Interviewer: The target is a single domain-containing protein from Phlebotominae, the sand flies. Its sequence is: MSLSGLIIICVSIGFLAQHEAATFIALPNKNPDHPGKCWDSEHNVTWSIGESITVGECIRLTCHEDLSYSGASCSPKSVVVDGFECKDLPMDLSRNYPDCCPKLQCVGEDGQIIVF

The starting design is an 81-residue minibinder: GISVEEMLDRFERRFEEFRREKERREGREVEAEVERYIEELGGKEYAVLKFRFEGREVIFPATEDTFERIEEKMLRVLRSL

This is the structural model for those sequences.
């Protein structure tokens, strides 16, 4: 067995906490004021079947035909690169998911900057 | 030397080999997103592979000079999944 198995165990603890926010499915929650549409009461939004909207902290909500909906939040990023030091940039909530998600700003040995 | 396109092709092949092996072991389709592109920085071209798998996004930027090391690290990451 590889050393990768031990690494997975340590990362899995942090990964489970992050997975709570990464994706989800919500059962249909009918709003009689907006029949035939998805409704998310936390953000007080309605939207049409087959459409996606961005709400809250860069969360995409997608409406399904049975009026259930799925959500996706930003995934943690890891960059595997030599010669760079990276930091997270804040969300840009003026954009839609996934463009609103935090990016990684990496500064290279020559002071060059690349954003992922 | 290895071209940027060949680096991207090898990165993608490594991920698809991982996906197929994992699907074989688990008997189900593995959901993952893979993106490949070229990023220019300081006159250098980087072959970038990014995958999103199980709520994580992992990014592998490589140049001709770093490709062997980055590919080896990618294989280690994939084996840990």
């Amino acid at each position: 067995m590889s050393l990768s198995g031990l690494i997975i165990i340590c990362v899995s603890i942090g990964f489970l906490a992050q997975h709570e926010a990464a994706t989800f499915i919500a059962l249909p929650n009918k709003n009689p004021d907006h029949p035939g549409k998805c409704w998310d009461s936390e953000h007080n939004v309605t939207w049409s079947i087959g459409e996606s909207i961005t709400v809250g902290e860069c969360i995409r909500l997608t409406c399904h035909e049975d009026l259930s909906y799925s959500g996706a939040s930003c995934s943690p990023k890891s960059v595997v690169v030599d010669g760079f030091e990276c930091k997270d940039l804040p969300m840009d909530l003026s954009r839609n998911y996934p463009d609103c998600c935090p990016k990684l700003q990496c500064v290279g040995e020559d002071g060059q900057i690349i954003v992922f | 030397g290895i071209s940027v396109e060949e680096m991207l092709d090898r990165f993608e092949r490594r991920f698809e080999e991982f996906r197929r092996e994992k699907e074989r072991r688990e008997g189900r389709e593995v959901e993952a997103e893979v993106e490949r592109y070229i990023e220019e920085l300081g006159g250098k071209e980087y072959a970038v592979l990014k995958f999103r798998f199980e709520g994580r996004e992992v990014i592998f930027p490589a140049t001709e000079d770093t490709f062997e090391r980055i590919e080896e690290k990618m294989l280690r990451v994939l084996r840990s999944l």

Where do they meet?

Designer: The binder's third strand pairs with the target stretch from Pro76 to Val80, through backbone hydrogen bonds made by binder Glu57 and Ile59. Side chains from the binder's sheet cover a hydrophobic target patch that includes Val79, Val81, Phe84, Ile114 and Phe116. From the binder's second helix, Arg69 and Lys73 form salt bridges with target Asp82. Every structure and outcome here is computed, and none comes from a measurement.

Interviewer: What happens with binder Glu57 to Lys?

Designer: Glu57 bonds through its backbone to target Pro76 and Ser78 and lies against Lys77. The mutation is predicted to weaken binding. No reliable bound arrangement emerges, so I can only infer that a positive charge is unwelcome beside the target's lysine.

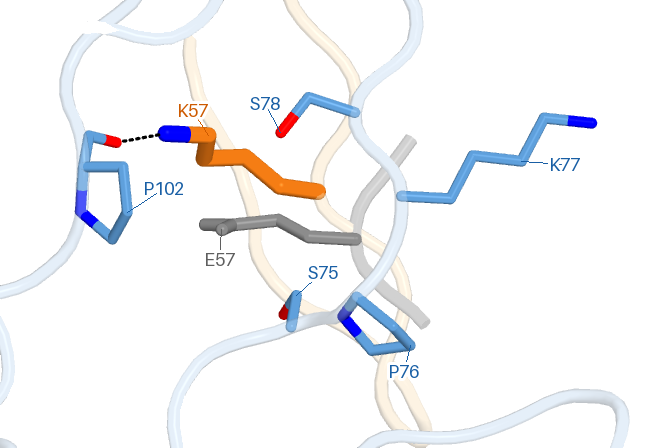
Binder Glu57 to Lys, with the old side chain gray, the new one orange, and target residues including Pro76, Lys77 and Ser78 blue. Dashes in these pictures mark polar contacts in a single prediction; the text counts only contacts that most of the models share.

Interviewer: And Glu57 to Arg, at that same spot beside target Lys77?

Designer: Predicted affinity is lower than for the starting design. The binder's placement is again uncertain, and charge repulsion is again a plausible cause.

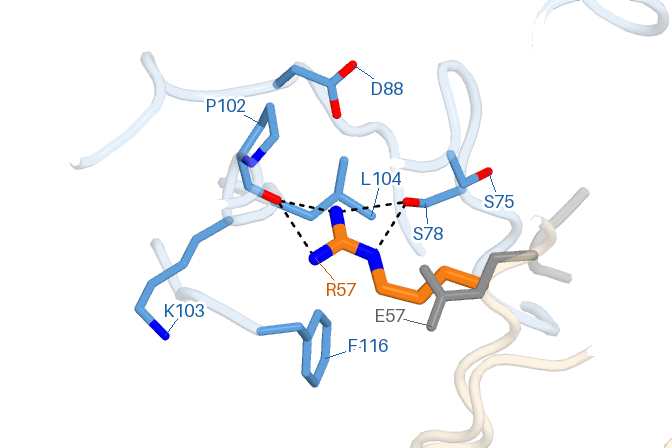
Binder Glu57 to Arg, with target residues including Ser75, Ser78 and Phe116.

Interviewer: What about Glu57 to Val, which gives target Lys77 an uncharged neighbor?

Designer: That brings a large predicted loss, with no trustworthy pose to inspect. Valine generally suits strands, but a short, branched hydrocarbon may be a poor substitute for a longer polar side chain here.

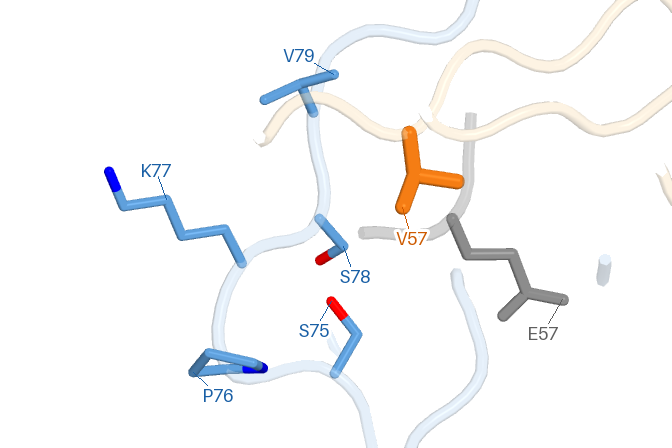
Binder Glu57 to Val, with the target stretch from Ser75 to Val79.

Interviewer: How does binder Val58 to Tyr fare?

Designer: Val58, on the third strand, only grazes target Ser78 and Val80. With tyrosine the modelled interface improves, and this variant becomes the incumbent, the design that further mutations build on. The ring rests against target Ser78. Nearby, binder Arg56 now contacts target Pro76 and hydrogen bonds to Ser78, while binder Glu57 gains a salt bridge to target Lys77. The larger side chain may help seat this whole stretch of strand.

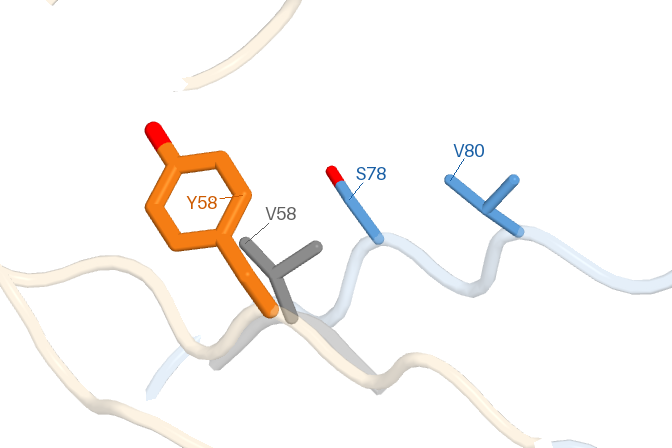
Binder Val58 to Tyr, with target Ser78 and Val80.

Interviewer: What does binder Arg52 to Glu do?

Designer: Arg52 sits on the second strand, in faint contact with target Ser75. Reversing its charge is predicted to strengthen binding, so Glu52 joins Tyr58 in the incumbent. The glutamate hydrogen bonds to Ser75, and binder Ile70 picks up a contact with target Asp82. A carboxylate is a good hydrogen bond acceptor, which probably suits the serine.

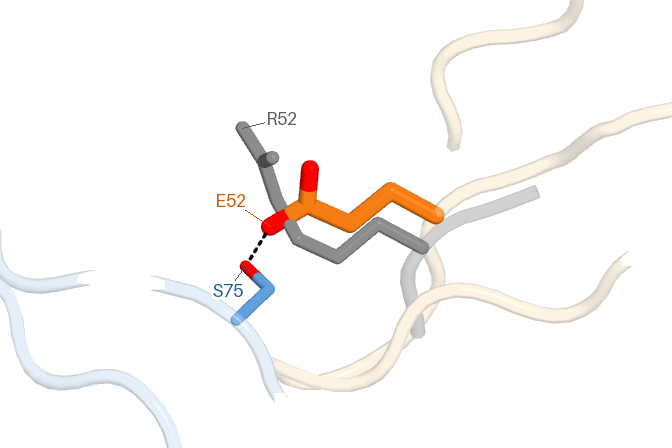
Binder Arg52 to Glu, with target Ser75.

Interviewer: And binder Tyr37 to Trp?

Designer: Tyr37, on the first strand, just brushes target Phe116. The variant is predicted to bind worse than the incumbent. Tryptophan finds no lasting contact with the target, and the contacts alone don't explain the loss.

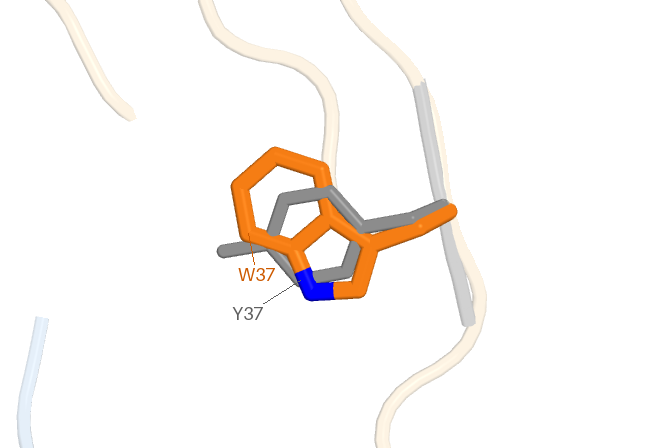
Binder Tyr37 to Trp, with the old binder laid onto the new pose and no target residue near enough to draw.

Interviewer: What about Arg69 to His, on the binder's second helix?

Designer: Arg69 makes a salt bridge with target Asp82. The modelled interface deteriorates with histidine. It still touches Asp82 and hydrogen bonds to it, but being shorter and mostly neutral, it probably cannot replace the attraction between opposite charges.

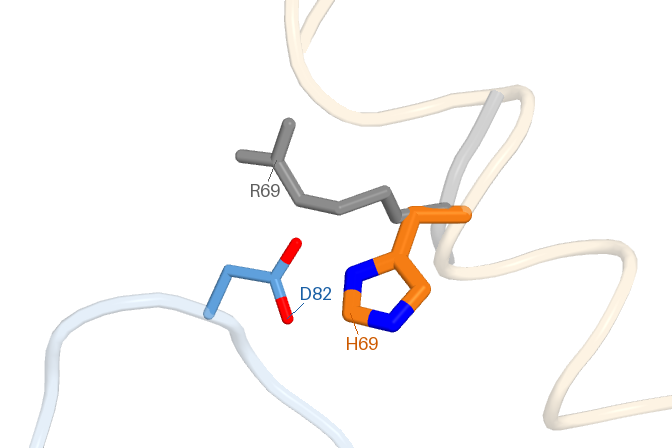
Binder Arg69 to His, with target Asp82.

Interviewer: How does binder Glu57 to Asp compare?

Designer: In the incumbent, Glu57 has its backbone bonds to target Pro76 and Ser78, plus packing and a salt bridge with Lys77. Predicted affinity is lower with aspartate. All those interactions persist, so they don't account for the result. Perhaps the shorter side chain, which is less comfortable in strands, fits the local geometry poorly. Negative charge alone is evidently not enough.

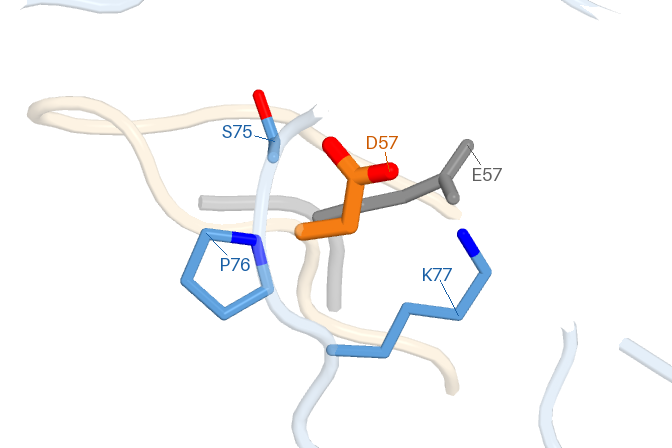
Binder Glu57 to Asp, with target Ser75, Pro76 and Lys77.

Interviewer: And binder Tyr37 to Ser, removing the ring that skims target Phe116?

Designer: Predicted binding is about the same, and the incumbent stays. Serine has no persistent target contact, which suggests that the tyrosine's light touch contributes little.

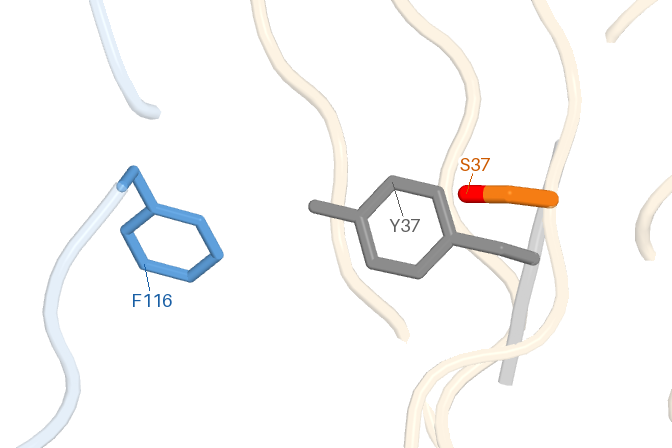
Binder Tyr37 to Ser, with target Phe116.

Interviewer: What happens with binder Pro61 to Met?

Designer: Pro61, on the third strand, sits against target Val79, Val81 and Phe116. The mutation gives a predicted gain and is carried forward with Glu52 and Tyr58. Met61 makes a backbone hydrogen bond with target Val80, and its side chain keeps Val81 while exchanging Val79 and Phe116 for Phe84 and Ile114. Binder Glu39 and Tyr46 settle against target Ile114 and Phe84 respectively, though binder Ile70 loses its contact with Asp82.

Proline has no backbone amide hydrogen to donate, so replacing it probably lets the strand pairing extend. Methionine's flexible hydrophobic chain may also suit the patch, and this variant cannot separate the two effects.

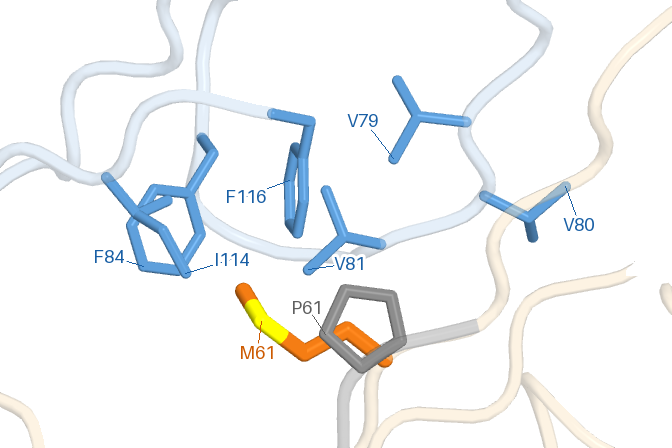
Binder Pro61 to Met, with target Val79, Val80, Val81, Phe84, Ile114 and Phe116.

Interviewer: What about Ile59 to Pro, on the same binder strand?

Designer: Ile59 pairs with the backbone of target Ser78 and Val80, and its side chain nestles among Lys77, Val79 and Phe116. This variant is predicted to bind far worse, and no dependable complex emerges. Proline removes a backbone donor and tends to distort strands, so it likely breaks the pairing at its center while giving up the isoleucine's packing.

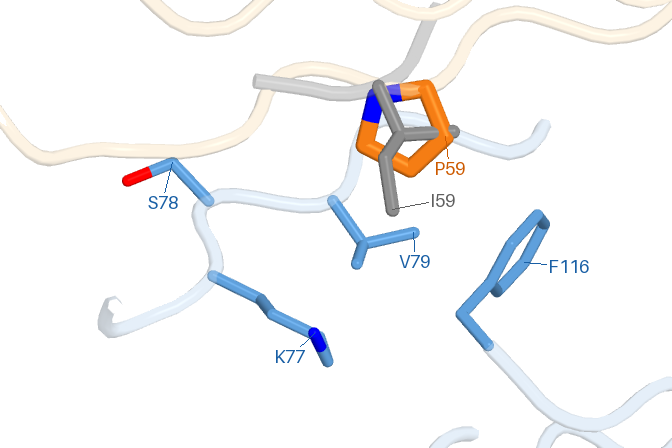
Binder Ile59 to Pro, with target Lys77, Ser78, Val79 and Phe116.

Interviewer: And the binder's Val77 to Ile?

Designer: That valine, on the second helix, has no consistent contact with the target. Predicted affinity is essentially unchanged, so valine stays. Isoleucine just reaches target Val80, apparently too lightly to matter.

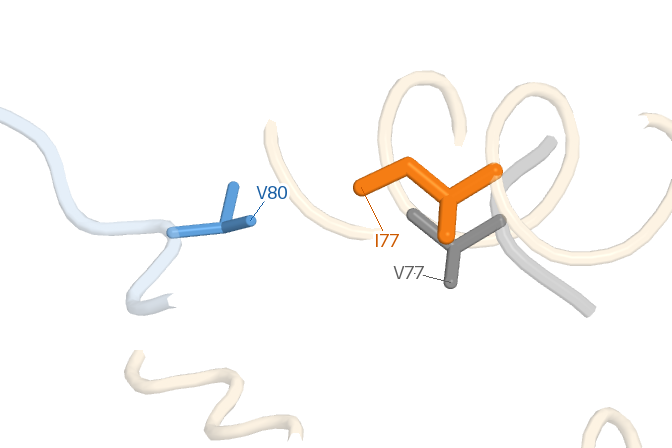
Binder Val77 to Ile, with target Val80.

Interviewer: How does binder Glu54 to Asn fare?

Designer: This loop residue has a backbone hydrogen bond to target His19 in the starting design, but in the incumbent it merely grazes Glu20. There is no clear predicted gain or loss, and the mutation is not kept. Asparagine touches Glu20 just as faintly, so any repulsion between the two glutamates seems unimportant.

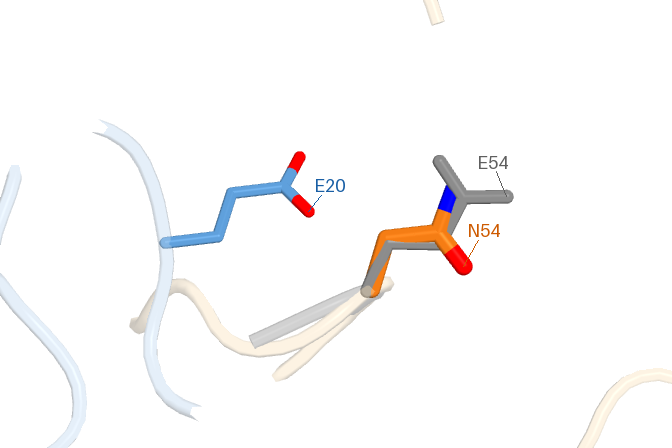
Binder Glu54 to Asn, with target Glu20.

Interviewer: What does binder Tyr37 to Phe do, taking the hydroxyl off the ring near target Phe116?

Designer: The variant is predicted to bind about as well as the incumbent, which stands. Phenylalanine keeps the same glancing contact, so the hydroxyl appears dispensable.

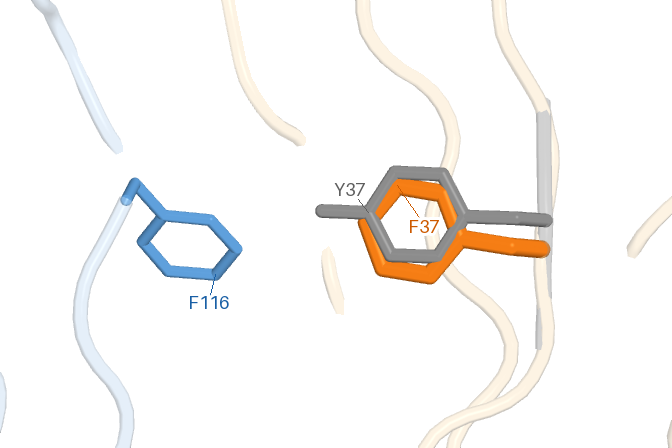
Binder Tyr37 to Phe, with target Phe116.

Interviewer: And binder Glu39 to Gln?

Designer: Glu39, on the first strand, leans on target Ile114. The modelled interface holds level, and glutamate remains. Glutamine makes the same contact, which probably depends on their similar shape more than on charge.

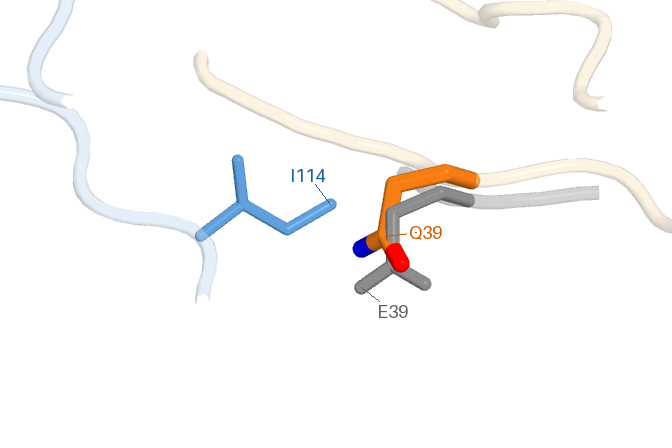
Binder Glu39 to Gln, with target Ile114.

Interviewer: What about binder Glu57 to Gln, at the residue salt-bridged to target Lys77?

Designer: Predicted affinity hardly moves, and the incumbent is retained. Glutamine loses the salt bridge but still lies against Lys77 and keeps the backbone bonds to target Pro76 and Ser78. The ion pair therefore seems optional. Taken with lysine, arginine, valine and aspartate, this suggests a preference for a polar side chain of glutamate's length without positive charge, although the first three are judged in the starting design.

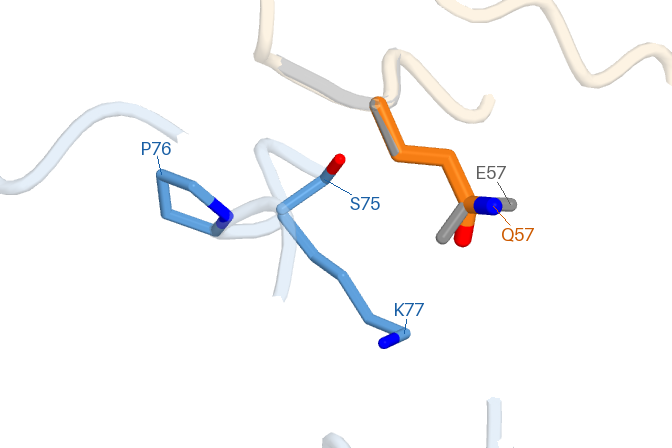
Binder Glu57 to Gln, with target Ser75, Pro76 and Lys77.

Interviewer: And binder Glu54 to Gly, in the loop that brushes target Glu20?

Designer: Predicted binding is much the same, so Glu54 stays. Glycine retains a marginal contact with Glu20, which suggests that the side chain here does little for the interface.

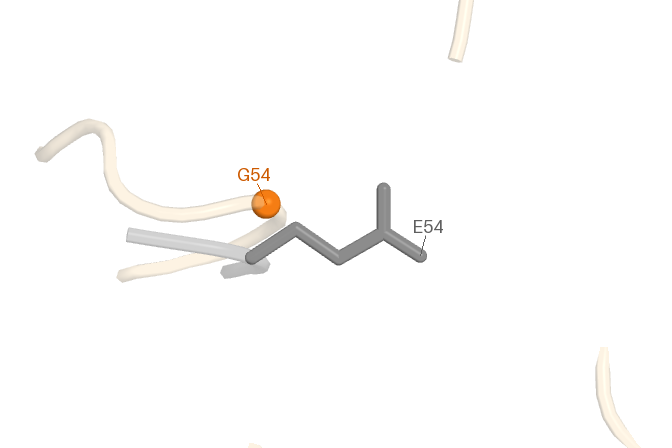
Binder Glu54 to Gly, with no target residue near enough to draw.

Interviewer: Which design comes out best overall?

Designer: The one combining Val58 to Tyr, Arg52 to Glu and Pro61 to Met. It is predicted to bind far better than the starting design, and its interface is modelled with confidence. Its sequence is: GISVEEMLDRFERRFEEFRREKERREGREVEAEVERYIEELGGKEYAVLKFEFEGREYIFMATEDTFERIEEKMLRVLRSL

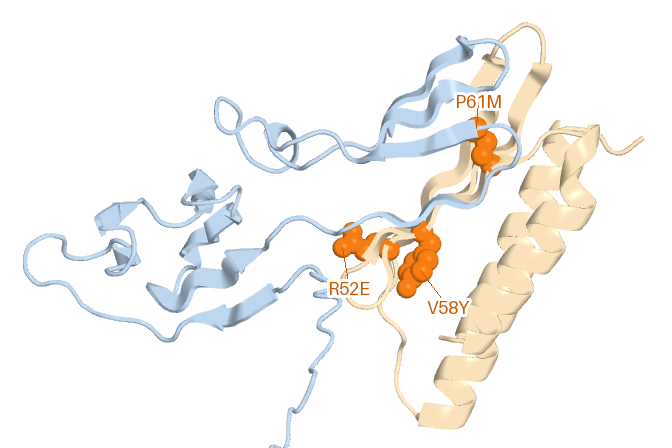
The whole final complex, with the target pale blue, the binder pale orange, and the side chains of binder Glu52, Tyr58 and Met61 as orange spheres.

Interviewer: So what does this target want from a binder?

Designer: The predictions favor a strand that pairs with the target backbone from Pro76 to Val80, using binder positions 57, 59 and 61. Along it, they favor glutamate or glutamine at 57 beside target Lys77, tyrosine at 58 against Ser78, and hydrophobic isoleucine at 59 and methionine at 61 over the target's nonpolar patch. Binder Leu41, Tyr46, Phe60 and Ile70 add hydrophobic contacts, though no variant tests them.

Around that core, they favor a hydrogen bond partner such as glutamate at binder position 52 for target Ser75, and positively charged arginine at 69, which shares target Asp82 with binder Lys73. Binder positions 39, 54 and 77 tolerate the mutations tried, and 37 accepts serine or phenylalanine. The binder choices to avoid, on these predictions, are proline at 59 or 61, a positive or short side chain at 57, histidine at 69 and tryptophan at 37.